# Mutations in a minibinder designed against an Ectothiorhodospira DUF4351 protein

The starting design was a 68-residue helical minibinder directed at a DUF4351 domain-containing protein from Ectothiorhodospira, shown here as what may be a single domain. All structures and binding outcomes were computed, and none was measured.

Target sequence: MLAERIKKWPERWRQEGLEQGLEQGTRRMLARLIVKKYGAIPTWAQTRLDQAGLEQLETWADAILEAETLEALVSEAPRH

Starting binder sequence: DDDDERAERFRRAKRFIREVADDVDDPEDRLFLAIILARSVRNLLKRAGDDDDELSRELTEELARLLS

The predicted pose of the binder on its target:
């Protein structure tokens, strides 16, 4: 019973459709957090959101609680 | 004084998570938001150099409300 409470995401996120679904869901939900914290999303930020891949979205998700402004949030870039 | 700034950041984070939970009803959306916010909570605790398990527990409890 306890073991079934640990819901791991499917280990195989290799299917392109599943990866795009996770990315789109993350983008949508991050945008919702942005609107709640900073207000309406200006065009420049919406463009950045639309073009961001999952790693970039996750980097912004890491920072949403600490970033004081939308500009500060979007300036966070993933390092590779 | 430095403790006051740290406490203020954590209070703002808890308040924000609670406001999100009050604002969003869809279970799938709540699940995604919990995952996203858990990343930010982990980062917040890590950057604060947090060694206080109570603050970690409080933030985690707020995240759990999104899933209830």
């Amino acid at each position: 019973m306890l073991a079934e409470r640990i819901k791991k995401w499917p280990e195989r996120w290799r299917q392109e459709g599943l990866e795009q679904g996770l990315e789109q869901g993350t983008r949508r939900m991050l945008a919702r957090l942005i609107v709640k914290k900073y207000g309406a999303i200006p065009t420049w930020a919406q463009t950045r959101l639309d073009q961001a891949g999952l790693e970039q979205l996750e980097t912004w998700a890491d920072a949403i609680l600490e970033a004081e402004t939308l500009e500060a949030l979007v300036s966070e870039a993933p390092r590779h | 004084d430095d403790d006051d700034e740290r406490a203020e950041r954590f209070r703002r984070a808890k308040r924000f998570i609670r406001e999100v939970a009050d604002d969003v009803d869809d279970p799938e959306d709540r699940l995604f938001l919990a995952i996203i916010l858990a990343r930010s909570v982990r980062n917040l605790l890590k950057r604060a150099g947090d060694d206080d398990d109570e603050l970690s527990r409080e933030l985690t409890e707020e995240l759990a409300r999104l899933l209830s």

The binder lay against the target with its first two helices. Helix 1 placed A13, F16 and V20 along target L33, K36, K37 and L65, while helix 2 brought F32, L33, I36 and L37 onto a largely nonpolar surface including target L22, M29, L33 and A61. Salt bridges flanked this core, joining binder D23, D29, R39 and R47 to target K36, R32, D62 and E66, respectively.

Each trial was compared with the parent sequence, meaning the best design up to that point. Mutations always refer to the binder.

## Trial 1: D29I

D29I was predicted to impair binding. In helix 2, D29 had touched target M29 and formed a salt bridge with target R32. Isoleucine reached both but could not pair with the charge. The binder shifted, gaining salt bridges elsewhere while its F16 left target L33 and K36. Losing the acid may have unsettled the core, and the parent sequence was kept.

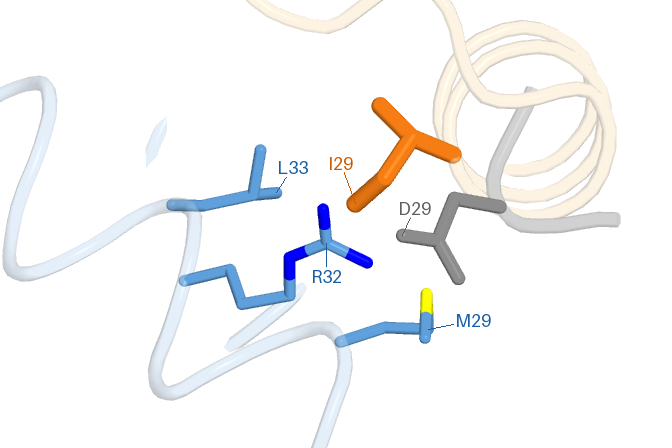
D29I near target M29, R32 and L33, with the old binder superposed on the new pose (old side chain gray, new orange, target residues blue). Here and below, any dashes link polar atoms that lie close in one sampled model; the description keeps to bonds found in a majority of the models.

## Trial 2: V24I

With V24I, predicted affinity fell. This residue, in the loop after helix 1, rested against target R32 as either valine or isoleucine, but binder V20 lost contact with target K36. The extra carbon found no new partner and may have nudged the neighboring helix. Valine stayed.

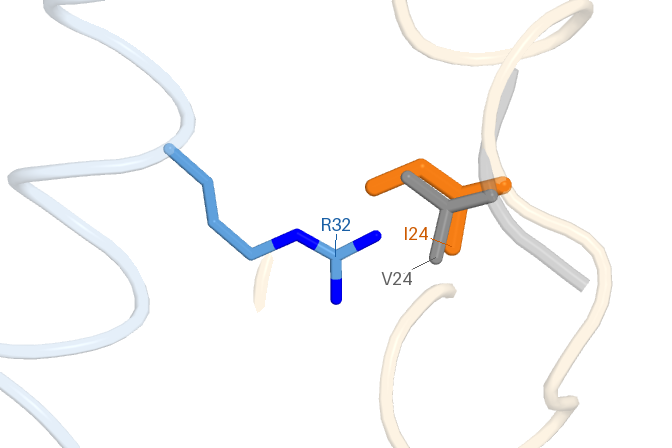
V24I beside target R32.

## Trial 3: R9K, V24L, F32L and N43R

The combination of R9K, V24L, F32L and N43R was disfavored by the calculation. Position 9 had no stable partner before or after, and L24 moved from target R32 to M29. In helix 2, F32 had covered target L22, G25 and M29, whereas the smaller leucine reached only G25. R43 touched target D62 without the backbone hydrogen bond that asparagine had made. Reduced nonpolar coverage was a plausible cost, but no mutation was isolated and none was kept.

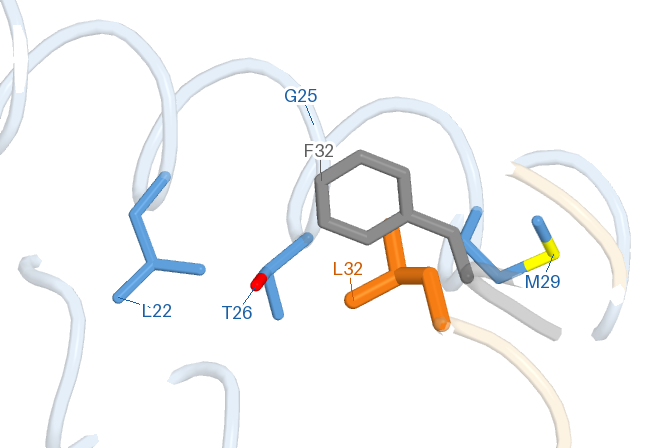
F32L with target L22, G25, T26 and M29.

## Trial 4: F16N

F16N sharply reduced predicted binding. The phenylalanine had sat among target L33, K36, K37 and L65, where leucines and the hydrocarbon stems of lysines suit an aromatic ring. The variant could not be placed reliably, so its contacts were unknown. A small polar amide presumably could not fill this site, and F16 remained.

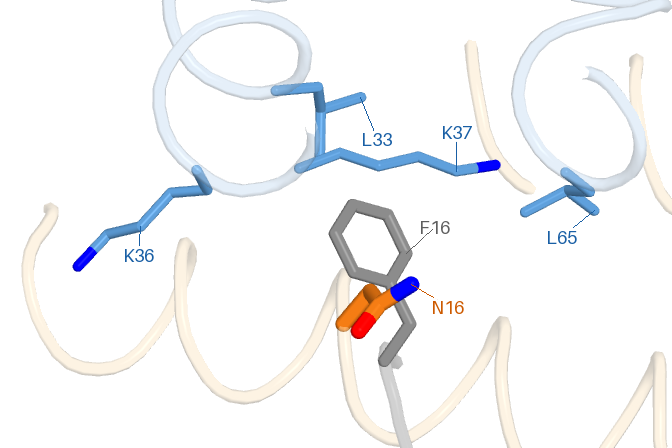
F16N with target L33, K36, K37 and L65.

## Trial 5: A13E, F16L, S40L and N43M

Predicted affinity fell steeply when A13E, F16L, S40L and N43M were combined. E13 still met target L65, placing a charge beside a nonpolar residue, while L16 no longer reached that leucine. L40 and M43 remained against target D62 but lacked the earlier hydrogen bonds to the target backbone. Binder L37 also parted from target L33. Poorer fit around target L65 might explain the result, although the effects could not be separated. The set was discarded.

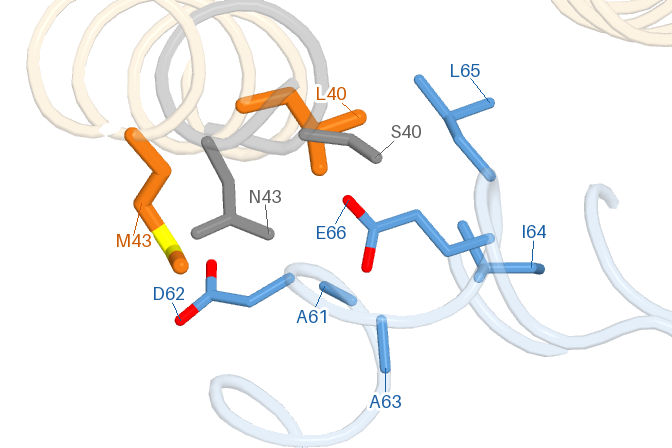
S40L and N43M along target A61 through E66.

## Trial 6: A13S

A13S left predicted binding essentially unchanged. Serine touched target L65 as alanine had, and binder R9 gained a contact with target E66. This helix 1 position apparently accepted either small side chain, and the parent sequence stood.

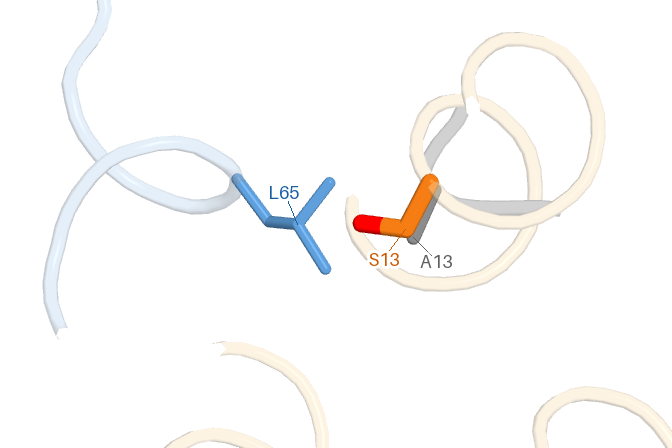
A13S next to target L65.

## Trial 7: S40A

S40A was predicted to improve binding. In helix 2, serine had hydrogen-bonded to the backbone of target D62 and L65. Alanine gave up those bonds but stayed against both residues. Elsewhere, binder R39 gained a salt bridge with target E58, and binder I36 lost contact with target A61. Alanine favors helices and has no hydroxyl to strip of water, which may have outweighed the lost bonds. This variant became the parent sequence.

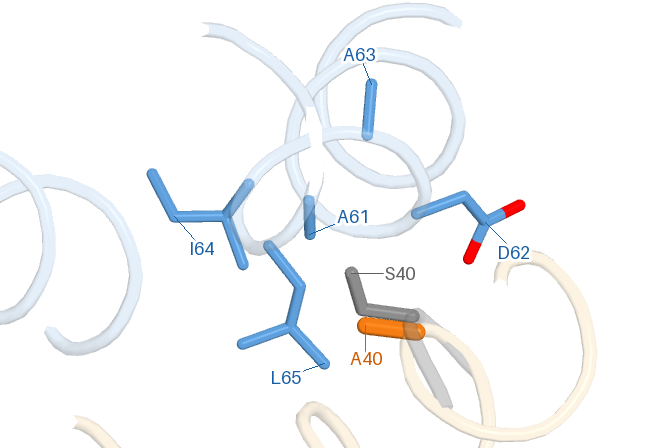
S40A facing target A61 through L65.

## Trial 8: V41I

V41I made no appreciable difference to predicted affinity. Both side chains only grazed target L65 from helix 2, so the added carbon seemed to bury little more surface. The mutation was not adopted.

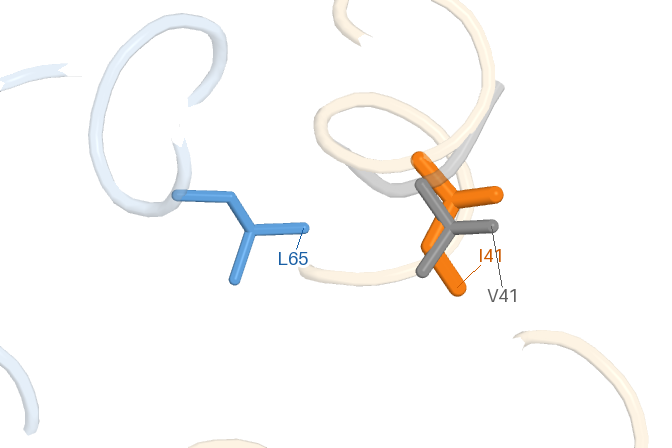
V41I near target L65.

## Trial 9: E8R, D25E, I36M and N43R

Together, E8R, D25E, I36M and N43R were favored by the calculation. Positions 8 and 25 made no lasting target contact in either form. In the parent sequence, I36 touched only target M29, whereas the longer, flexible methionine spread over T26, M29, L33 and A61. N43 had only brushed target D62 and E66, while arginine lay along D62, A63 and E66 and formed salt bridges with E66 and E76.

Fuller packing and charge pairing were both plausible contributors, but neither was tested alone, and N43R had also appeared in the disfavored set of trial 3. All four mutations entered the parent sequence.

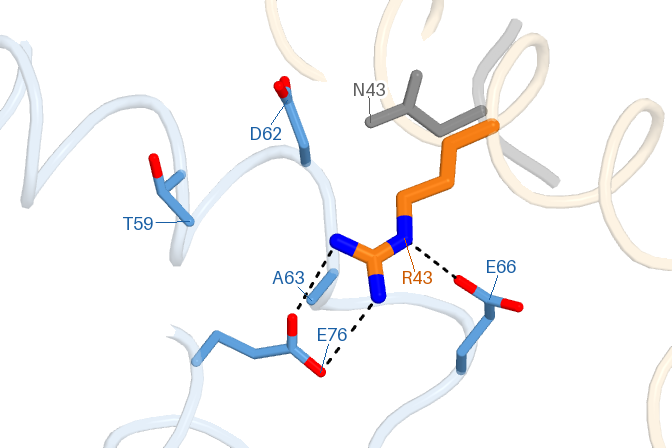
N43R among target T59, D62, A63, E66 and E76.

## Trial 10: F16W, L33F, R39N and A40M

F16W, L33F, R39N and A40M were jointly predicted to impair binding severely. W16 kept most of the phenylalanine's partners but lost target K36, and F33 met target M29 and L33 as leucine had. N39 gave up the salt bridge to target D62, while M40 traded D62 for A61. The binder shifted, separating its A13 from target L65 and its R12 from target E68. The combined bulk may have displaced the helices, though the lost charge could also have mattered. The variant was dropped.

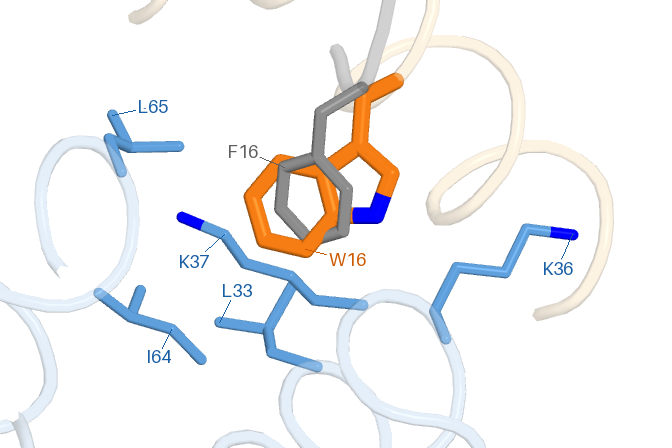
F16W with target L33, K36, K37, I64 and L65.

## Trial 11: E5S, I17L, D29N and L33I

Predicted binding was greatly reduced by E5S, I17L, D29N and L33I. S5 removed a likely repulsion from target E68, but L17 largely withdrew from target L65, neutral N29 lost the salt bridge to target R32, and I33 kept target M29 while losing target L33. As in trial 1, removing the acid at position 29 accompanied a decline, though thinner packing might have shared the cost. None of these mutations was retained.

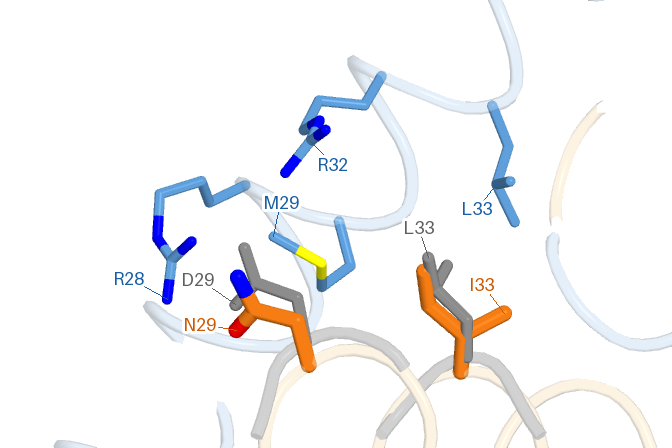
D29N and L33I with target R28, M29, R32 and L33.

## Trial 12: V24L

V24L alone caused a large fall in predicted affinity. Leucine kept target R32 and added M29, yet binder R12, E19 and L33 lost contact with target E68, K36 and L33, respectively. Taken with trial 2, this suggested that a larger loop residue disturbed the fit elsewhere. V24 was preserved.

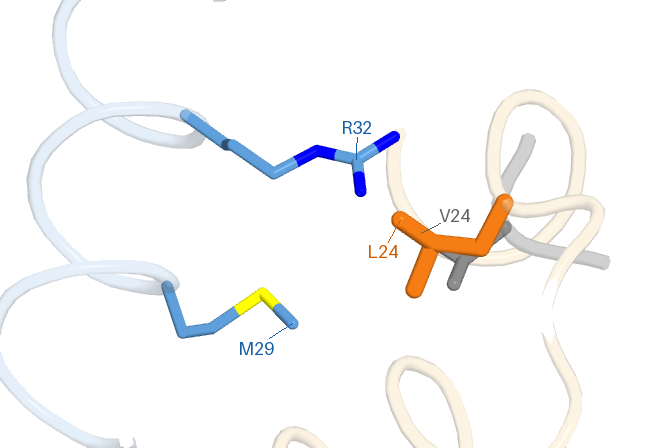
V24L near target M29 and R32, with the old binder superposed on the new pose.

## Trial 13: L31A, L33A, L44A and R57A

The calculation disfavored the set L31A, L33A, L44A and R57A. Position 31 and position 57, in helix 3, had no persistent target partners. A33 still touched target M29 but fell short of target L33. A44 stayed against target E66, although binder R47 lost its packing there. The shorter side chains may have loosened the interface or the binder's own fold, and the parent sequence was unchanged.

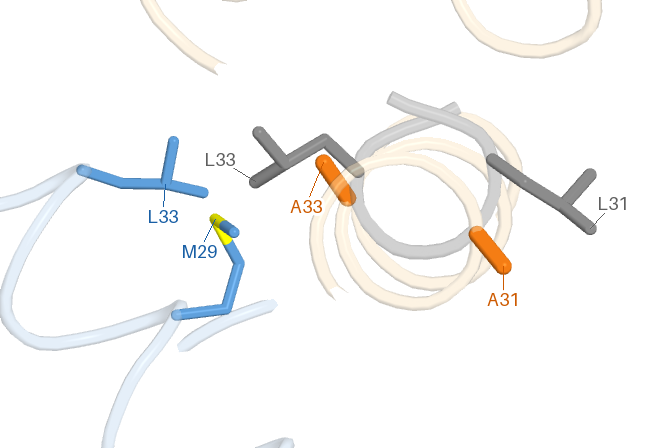
L33A and L31A with target M29 and L33.

## Trial 14: D23E

Predicted binding was about the same with D23E. At the end of helix 1, glutamate preserved the salt bridge to target K36 without aspartate's close packing. Either acid appeared adequate, and D23 was left in place.

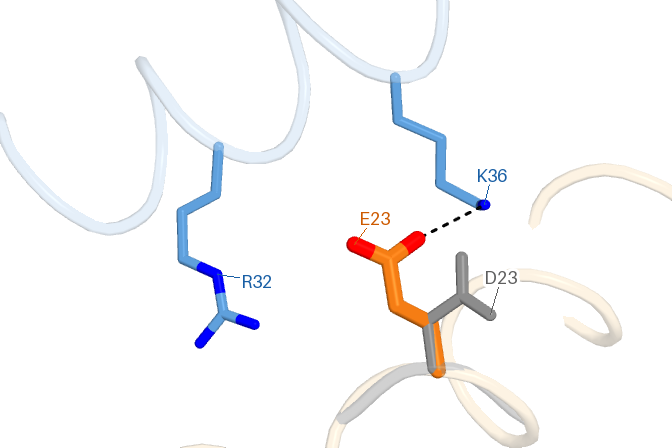
D23E near target R32 and K36, with the old binder superposed on the new pose.

## Trial 15: E19D, V20Q, A40F and R43Y

E19D, V20Q, A40F and R43Y were strongly disfavored as a group. In the parent sequence, E19 touched target K36, V20 touched target L33 and K36, A40 sat against target D62 and L65, and R43 paired with target acids. No dependable binding arrangement emerged for the variant, so new contacts could not explain the result. Added polarity at 20, bulk at 40 and lost charge at 43 were all possible causes. The set was rejected.

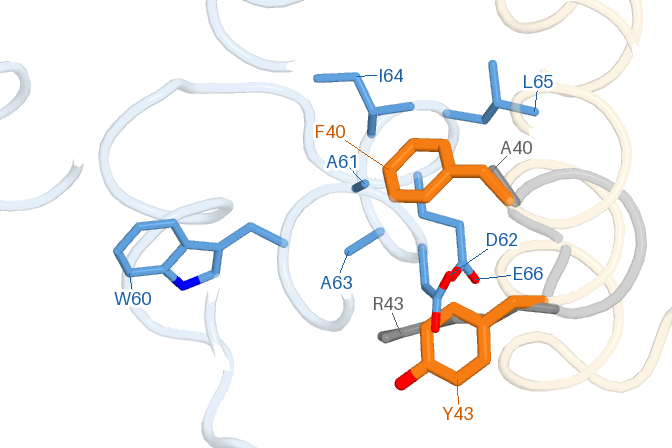
R43Y and A40F beside target W60 through E66, with the variant superposed on the earlier design's pose.

## Trial 16: R47D

R47D had little effect on predicted affinity. The salt bridge from helix 2 to target E66 gave way to a close approach of like charges. The contacts did not explain this tolerance, though water may have screened the pair. R47 was kept.

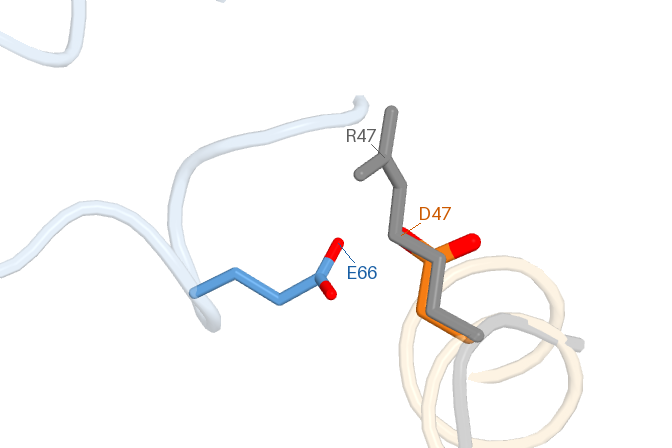
R47D beside target E66.

## The final design

The best design came from trial 9 and carried E8R, D25E, I36M, S40A and N43R. Its predicted binding was much better than that of the starting design, and its interface was modelled with confidence.

Final binder sequence: DDDDERARRFRRAKRFIREVADDVEDPEDRLFLAIMLARAVRRLLKRAGDDDDELSRELTEELARLLS

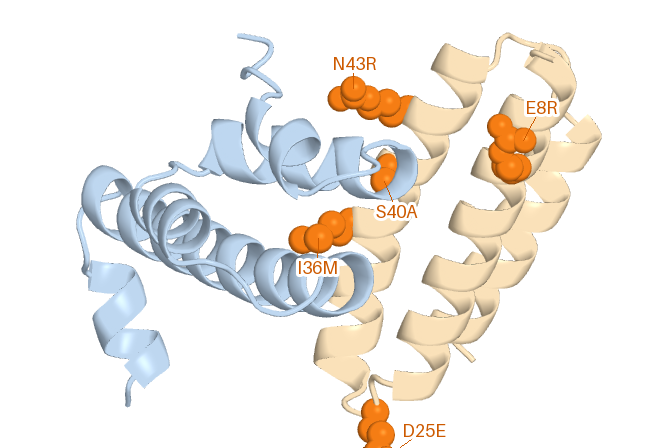
The final complex, with the target in pale blue, the binder in pale orange and side chains that differ from the start as orange spheres.

## What the predictions favored

The predictions favored a closely fitted nonpolar core over target M29, L33 and L65. The clearest requirements, from single mutations, were a large nonpolar residue at binder position 16, best met by phenylalanine, a compact valine at 24, an acid at 29 facing target R32, and alanine over serine at 40. Combined mutations gave less direct support for F32, L33 and M36 in the core, and for arginines at 39 and 43 facing target D62, E66 and E76. Binder positions 13, 23, 41 and 47 tolerated the single replacements tried.

The changes to avoid were a small polar residue at 16, a larger side chain at 24 and loss of charge at 29. Bulky residues at 40 and replacements for L33 appeared only in disfavored combinations, so they warranted caution.